Biochemist: How does an antibody grip a site that combines a glycine-rich loop, exposed hydrophobic side chains and charges of both signs? The target is PTS sugar transporter subunit IIB from Treponema phagedenis: MKILIVCGSGLGSSFMMEMNVKNILEAEGISGIEVDHTDLSSAKGMQADLYIGTRDITNQFTDFPGEILSLSNMIDKDYIKTELLKKLKEMNVI

The starting binder is this antibody Fv: VH: QVQLVQSGAEVKKPGASVKVSCKASGYNFFSALMHWVRQAPGQGLEWIGEFWPDKDIRNYNEKFKSKATMTVDTSTNTAYMELSSLRSEDTAVYYCASLYLDEDDDWVMYWGQGTLVTVSS VL: DIQMTQSPSSLSASVGDRVTITCSASSSVDDLYWYQQKPGKAPKLLIYDAPTLMSGVPSRFSGSGSGTDYTFTISSLQPEDIATYYCQQEHGSHYTFGQGTKVEIK

A model of the two together, with the target as the first chain:
């Protein structure tokens, strides 16, 4: 399974979000999930099972081949954890 | 203990090159986001670039794309920045900095002590 | 490039005073950081994502703002807060520092 974080912002923000997601998965004992990031233009040519981004980014997802998680906040780790785990349960990954 | 230790001060002539090292201890910088920043004497901070070793991704300030080259040696946990075609306006203290998520899920940022590079005309 | 205008360039205040520093960007930025630099030392990151304090940073420091206008506040100035403060924006994998604000005690 692959999670792709789609950011319109720079590498600093992408780095922080990717590391937050990886650490949440590790702390929850969830293995077998690849986490990576890309920008919006590159994301159109990539395949992932779950695409994560802010609403302004995910609203531009019209033809993507996977599940979408729209987050209002990419920094609040408790919020991200809650929404990520909920989405993964809905997808029958966990 | 987490530390970033930079190489010593350098004095160079215009046109020369210099390679500044930044050795990380107490953590593996491979999964951190590295930054290079300079500060000319009496001046403010200037961002040079960032490097994410795990993904092999480098972004440079456009001003420095033809001047600076960032590399890493994962076997020694050391980052490098090479500056080419030095000019007097490149005289500055050069800092490395490392942003990473610690084992308590806290974001932390460590800085090297700085390396003074003096380019005398 | 996005230009950052930091204001004021210097200030003097008394211990216990509220200190406010502003940064204005020439266009909307993705993220904003605040740094403290004491004389002869490397900078220290205090605030990321505009309002979020780094671990161990005293609660008298705060940040706010969005888009182009950002504010950094020291609610009650302490002697150890004498430093130069910098904002730094992030947008599209590019970073720009403000010019800095030198804070002194009267």
């Amino acid at each position: 399974m692959k999670i792709l974080i789609v950011c319109g912002s720079g590498l600093g923000s992408s780095f922080m979000m990717e590391m937050n997601v990886k650490n949440i998965l590790e702390a929850e004992g969830i293995s077998g999930i690849e986490v990576d990031h890309t920008d919006l233009s590159s994301a159109k040519g990539m395949q992932a099972d779950l695409y994560i981004g802010t609403r302004d980014i995910t609203n531009q997802f019209t033809d993507f081949p996977g599940e979408i998680l729209s987050l209002s906040n990419m920094i609040d780790k408790d919020y991200i954890k809650t929404e990520l785990l909920k989405k993964l349960k809905e997808m029958n990954v966990i | 203990q987490v530390q970033l230790v930079q190489s010593g001060a350098e004095v160079k002539k215009p046109g020369a090159s210099v390679k500044v090292s930044c050795k990380a201890s107490g953590y593996n910088f491979f999964s951190a986001l590295m930054h290079w920043v300079r500060q000319a004497p009496g001046q403010g901070l200037e961002w040079i670039g960032e490097f994410w070793p795990d993904k092999d991704i480098r972004n440079y300030n456009e001003k420095f794309k033809s001047k600076a080259t960032m590399t890493v040696d994962t076997s020694t946990n050391t980052a490098y920045m090479e500056l080419s075609s030095l000019r007097s306006e490149d005289t500055a203290v050069y800092y490395c900095a490392s942003l990473y998520l610690d084992e308590d899920d806290d974001w932390v940022m460590y800085w090297g002590q700085g390396t003074l590079v003096t380019v005398s005309s | 490039d996005i230009q950052m205008t930091q204001s004021p360039s210097s200030l003097s205040a008394s211990v216990g005073d509220r200190v406010t520093i502003t940064c204005s960007a020439s266009s909307s930025v993705d993220d904003l950081y605040w740094y403290q630099q004491k004389p002869g030392k490397a900078p220290k990151l205090l605030i990321y994502d505009a309002p979020t304090l780094m671990s161990g940073v005293p609660s008298r420091f705060s940040g706010s703002g969005s888009g182009t206008d950002y504010t950094f506040t020291i609610s009650s100035l302490q002697p150890e807060d004498i430093a130069t403060y910098y904002c730094q924006q992030e947008h599209g994998s590019h970073y720009t520092f403000g010019q800095g604000t030198k804070v002194e005690i009267k």

Structural biologist: None of these binders has been made or assayed; structures and outcomes alike are computed. H: and L: mark heavy- and light-chain residues, numbered sequentially along each chain, and unprefixed residues are the target's. Each trial is compared with the baseline, the best design so far.

Biochemist: What does H:A32Y do in CDR-H1?

Structural biologist: It ranks worse. Like the alanine, the tyrosine only grazes Phe15, but the binder shifts. H:Glu50 and H:Trp52 lose Leu11, and H:Trp52 also leaves Glu18 while gaining Thr38 and Asp39. The new contacts apparently fail to repay those losses.

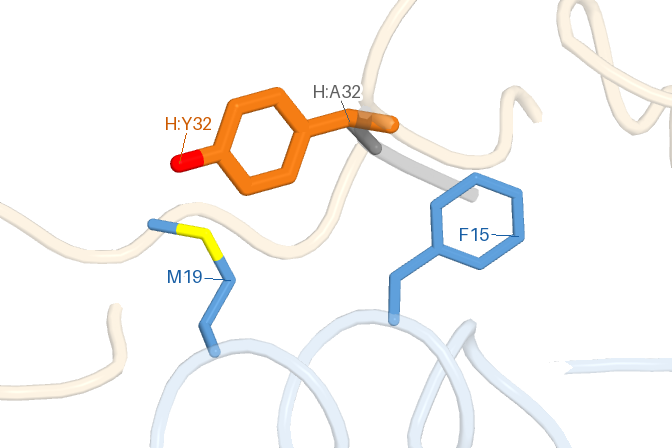
H:A32Y near Phe15 and Met19, with the old binder laid onto the new pose; the old side chain is gray, the new one orange and target residues blue. The close-ups each come from a single predicted structure, whose polar contacts are dashed; the discussion ignores those that don't recur across predictions.

Biochemist: And L:Y95L in CDR-L3?

Structural biologist: The ranking hardly changes, so tyrosine stays. Leucine gives up the hydrogen bond to the Gly12 backbone, and L:Glu90 stops packing against Gly12. That bond seems dispensable here.

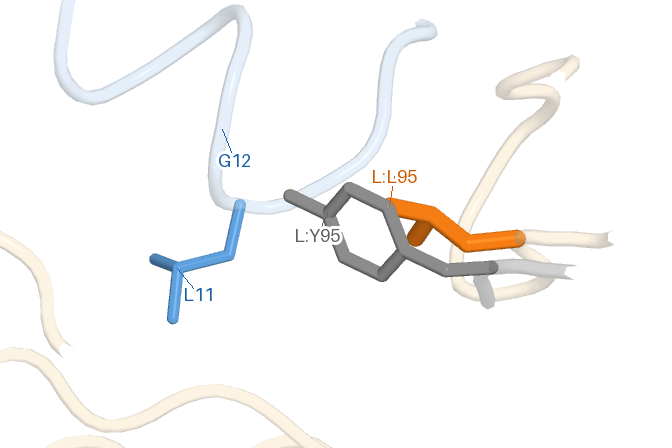
L:Y95L beside Leu11 and Gly12.

Biochemist: What about H:L33N in CDR-H1?

Structural biologist: It is a far poorer predicted binder. H:Leu33 rests against Leu11 and Phe15, whereas the variant cannot be placed reliably on the target. A polar amide is probably a poor partner for those two hydrophobic side chains.

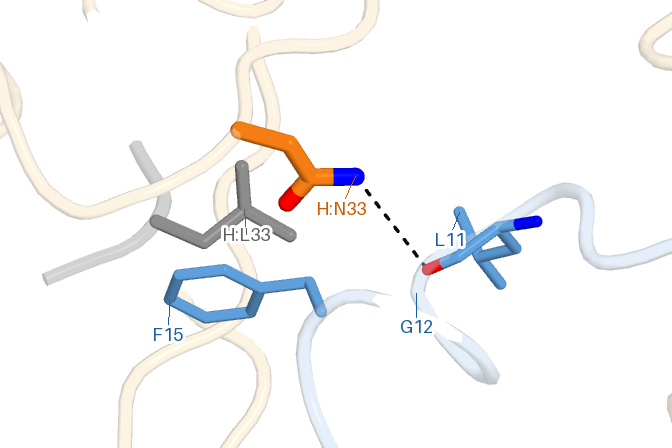
H:L33N with Leu11, Gly12 and Phe15.

Biochemist: How does L:S93Y fare in CDR-L3?

Structural biologist: It ranks better and becomes the baseline. Serine scarcely reaches Gly10, but tyrosine lies against Gly10 and Leu11 and hydrogen-bonds to the Cys7 backbone. The main chains of L:Tyr93 and L:Gly92 also bond to that of Ser9. A glycine-rich loop leaves its backbone accessible, which may suit a flat ring with a polar tip.

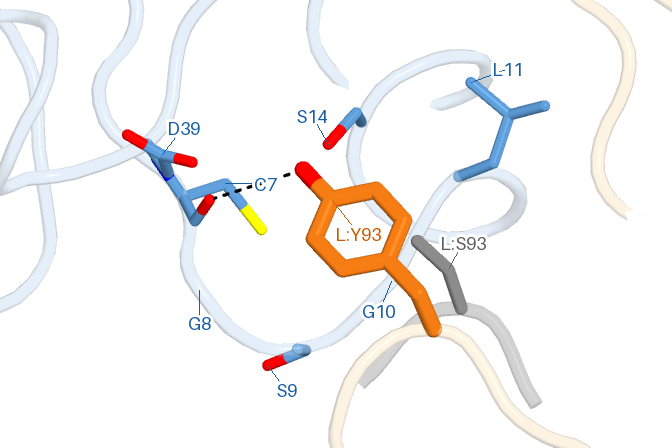
L:S93Y with Cys7 through Leu11, Ser14 and Asp39.

Biochemist: And L:H91S, in the same CDR?

Structural biologist: It ranks about level and is not kept. Histidine and serine both merely brush Ser9, so there seems little to gain or lose.

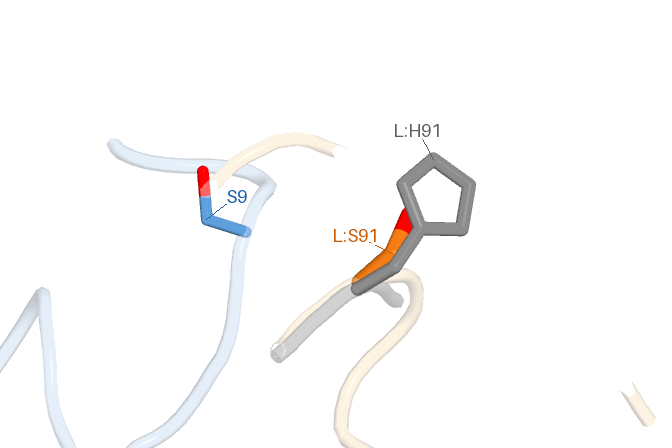
L:H91S beside Ser9.

Biochemist: What happens with L:T52Y in CDR-L2?

Structural biologist: This is expected to be a stronger binder, and the substitution joins the baseline. Threonine makes only glancing contact with Ile75, while tyrosine packs against it and hydrogen-bonds to Asn73. The longer side chain plausibly bridges a gap, serving both a hydrophobic and a polar neighbor.

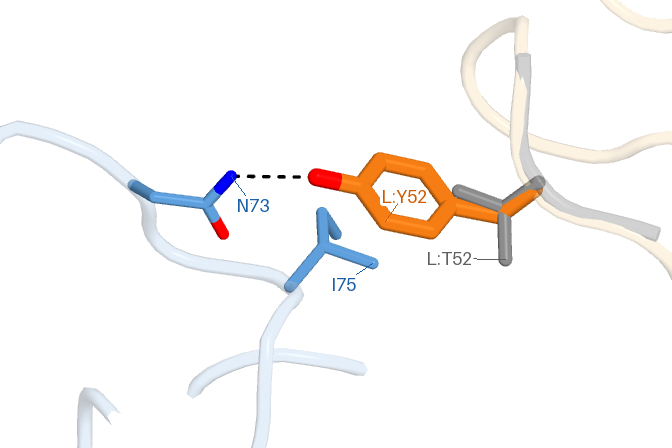
L:T52Y with Asn73 and Ile75.

Biochemist: What of H:K55Y in CDR-H2?

Structural biologist: It ranks far worse. H:Lys55 forms salt bridges with Glu18 and Asp36, despite the like charge of Lys22 nearby. Neutral tyrosine cannot form those bridges, which is the likely cause, though the variant's pose is too uncertain to assign contacts.

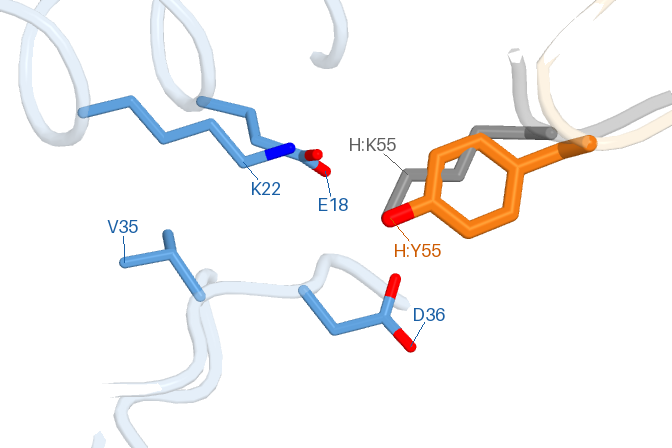
H:K55Y near Glu18, Lys22, Val35 and Asp36, with the variant laid onto the earlier design's pose.

Biochemist: How about H:L101V in CDR-H3?

Structural biologist: That gives a poorer predicted binder. Leucine lies against Met19 and Asn23 on a target helix, and valine only skims them. Valine is still hydrophobic but one carbon shorter, so reach appears to matter.

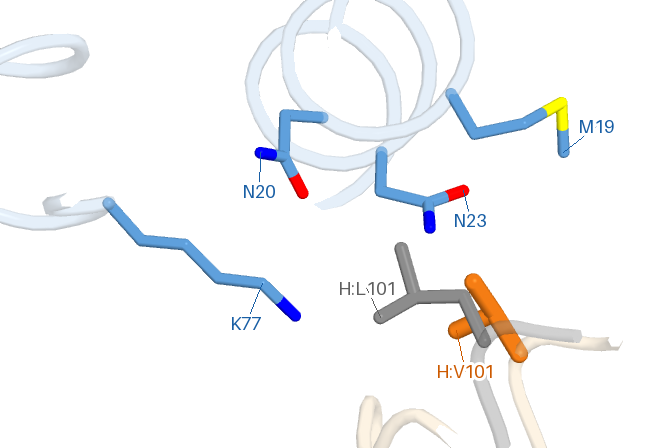
H:L101V with Met19, Asn20, Asn23 and Lys77.

Biochemist: Back in CDR-H1, what does H:S31N do?

Structural biologist: Predicted binding is about the same, and serine stays. Either residue sits at the fringe of Phe15 and Met19. A salt bridge appears between H:Asp54 and Lys22 without evident benefit.

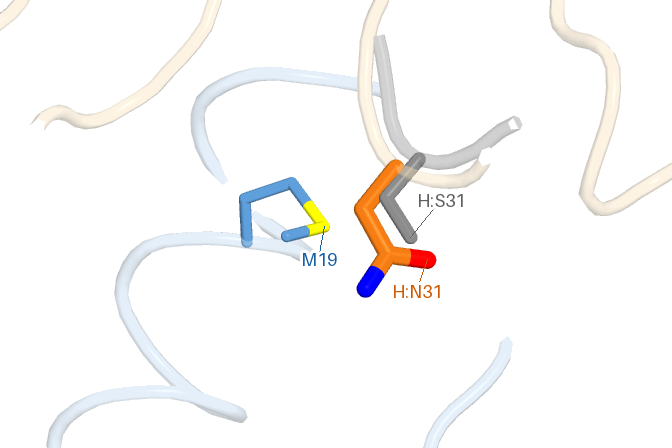
H:S31N near Met19.

Biochemist: And L:Y93R in CDR-L3?

Structural biologist: A much weaker binder is expected. Arginine keeps contact with Leu11 but loses Gly10, and both main-chain bonds to Ser9 disappear. L:Glu90 also loses its packing against Gly12 and its bond to the Ser13 backbone. The tyrosine ring may hold this CDR in register in a way that a flexible, charged chain cannot.

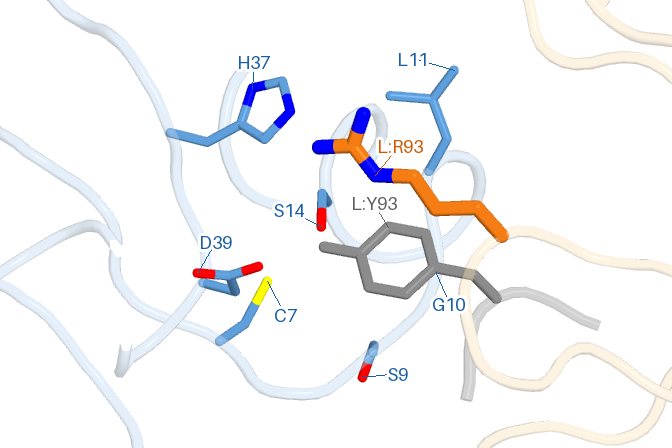
L:Y93R among Cys7, Ser9, Gly10, Leu11, Ser14, His37 and Asp39.

Biochemist: What comes of H:S31F?

Structural biologist: Its rank is essentially unchanged, so the baseline stands. Even this large ring only grazes Phe15 and Met19, as serine does. H:Trp52 picks up Ser14, to no apparent effect.

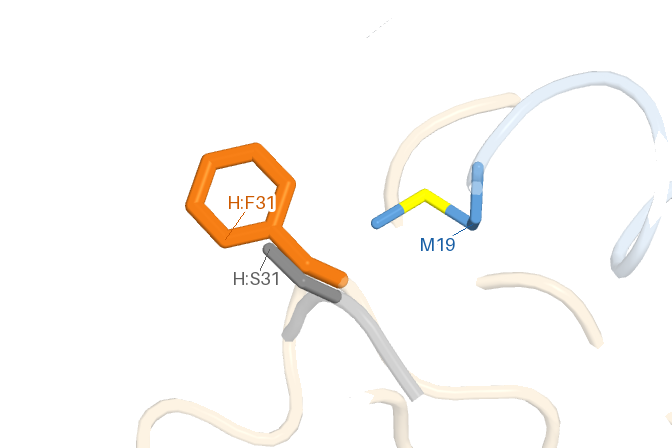
H:S31F near Met19.

Biochemist: How does H:W52F do in CDR-H2?

Structural biologist: It ranks far worse. Tryptophan spans Leu11, Phe15, Glu18 and His37. Phenylalanine retains all but Glu18, while H:Ile57 comes away from Leu11. New contacts form, H:Lys55 with His37 and L:Tyr93 with Asp39, yet the broader indole presumably fills this surface better.

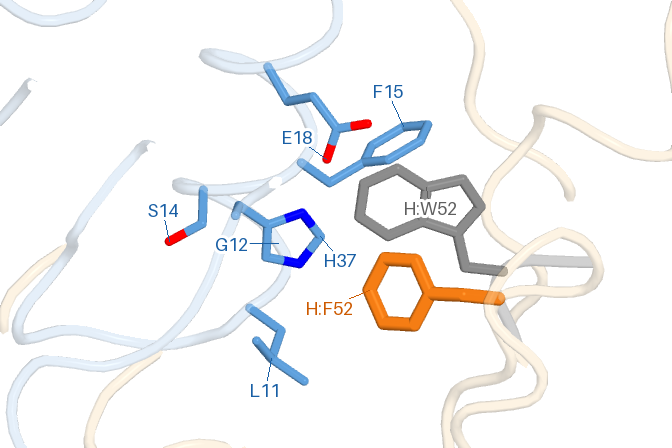
H:W52F with Leu11, Gly12, Ser14, Phe15, Glu18 and His37.

Biochemist: And H:K55D?

Structural biologist: It is a much poorer predicted binder. Aspartate touches and hydrogen-bonds to His37, but the salt bridges to Glu18 and Asp36 are gone. Together with the tyrosine trial, this suggests that pairing with those acids matters more than avoiding Lys22.

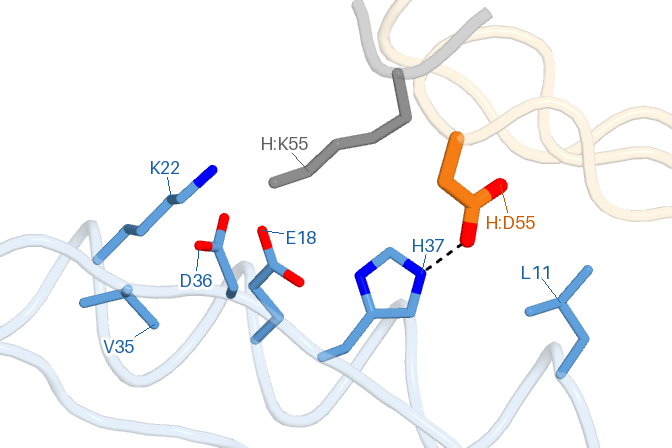
H:K55D with Glu18, Lys22, Asp36 and His37.

Biochemist: What does L:Y33F change in CDR-L1?

Structural biologist: It ranks much the same and is not adopted. Removing the hydroxyl loses only a marginal contact with Ser13.

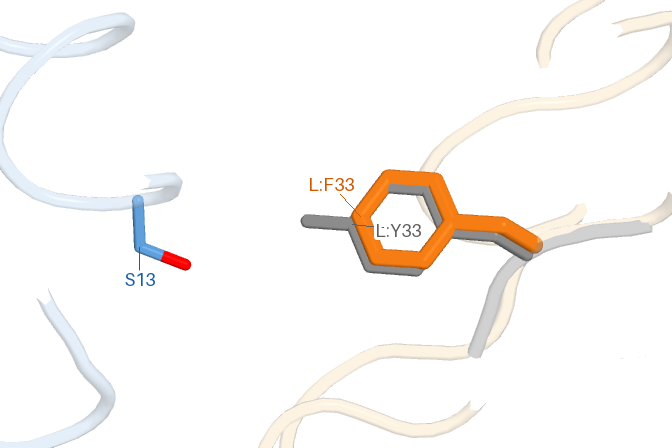
L:Y33F near Ser13.

Biochemist: What about L:G92N in CDR-L3?

Structural biologist: It is a better predicted binder and becomes the baseline. Asparagine makes the same main-chain hydrogen bond to Ser9 as glycine, so the contacts do not explain the gain.

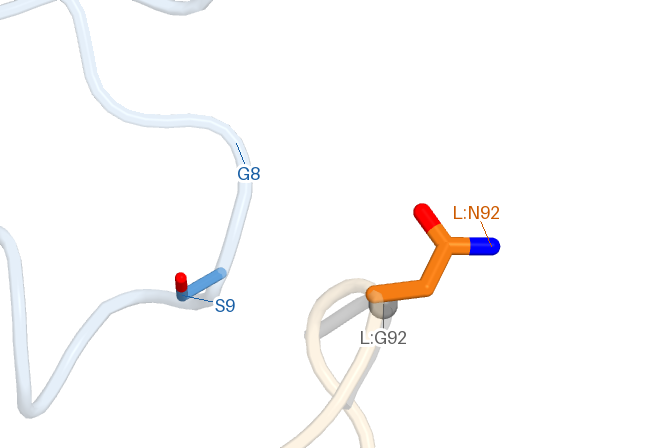
L:G92N beside Gly8 and Ser9.

Biochemist: And H:L33H in CDR-H1?

Structural biologist: That is expected to be a far weaker binder. Histidine keeps Phe15, meets Gly12 and hydrogen-bonds to His37, but abandons Leu11. The binder shifts, with H:Glu50 losing Leu11 and H:Trp52 losing both Leu11 and Phe15. As with asparagine, a polar group seems to disrupt this hydrophobic cluster.

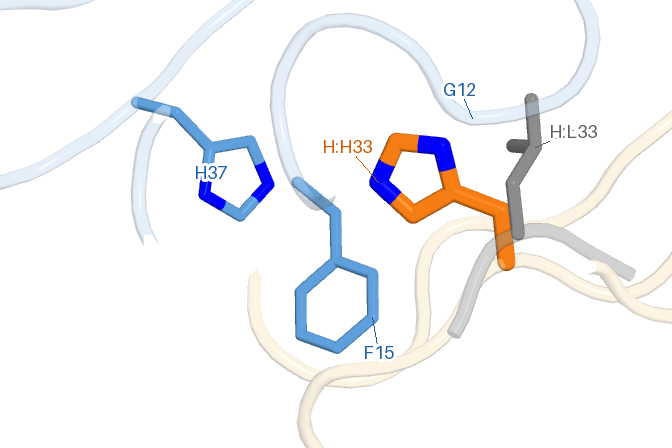
H:L33H near Gly12, Phe15 and His37, with the old binder laid onto the new pose.

Biochemist: Which design is best overall?

Structural biologist: The one carrying L:T52Y, L:G92N and L:S93Y. It ranks far better than the start, and its interface is predicted with moderate confidence. Its sequence is: VH: QVQLVQSGAEVKKPGASVKVSCKASGYNFFSALMHWVRQAPGQGLEWIGEFWPDKDIRNYNEKFKSKATMTVDTSTNTAYMELSSLRSEDTAVYYCASLYLDEDDDWVMYWGQGTLVTVSS VL: DIQMTQSPSSLSASVGDRVTITCSASSSVDDLYWYQQKPGKAPKLLIYDAPYLMSGVPSRFSGSGSGTDYTFTISSLQPEDIATYYCQQEHNYHYTFGQGTKVEIK

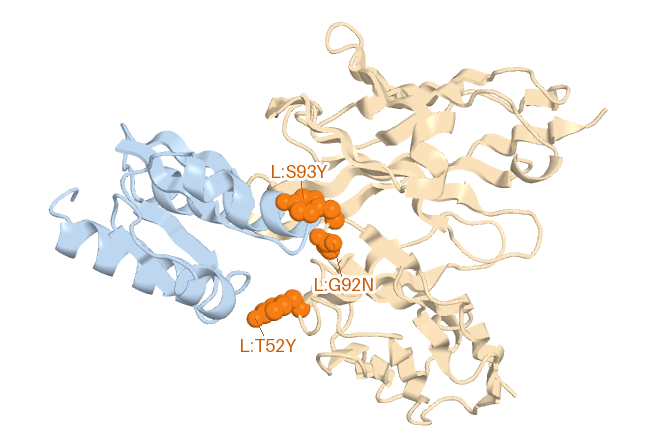
The final complex, with the target pale blue, the binder pale orange and the side chains that differ from the start as orange spheres.

Biochemist: So what does this target want from a binder?

Structural biologist: The predictions favor hydrophobic cover for Leu11 and Phe15, from aliphatic H:Leu33 and the broad ring of H:Trp52. They also favor the positive charge of H:Lys55 by Glu18 and Asp36, and the reach of H:Leu101 toward Met19 and Asn23. H:Leu99 and H:Trp107 cover Phe15 and Met16, and L:Glu90 bonds to Gly12 and Ser13, though no trial varies them.

On the light chain, the predictions prefer tyrosines that both pack and hydrogen-bond: L:Tyr93 at the glycine-rich loop and L:Tyr52 at Asn73 and Ile75. L:Asn92 helps for unclear reasons, while H:31, L:33, L:91 and L:95 tolerate the substitutions tried. The changes to avoid are polar residues at H:33, loss of the positive charge at H:55, smaller side chains at H:52 or H:101, tyrosine at H:32 and arginine at L:93.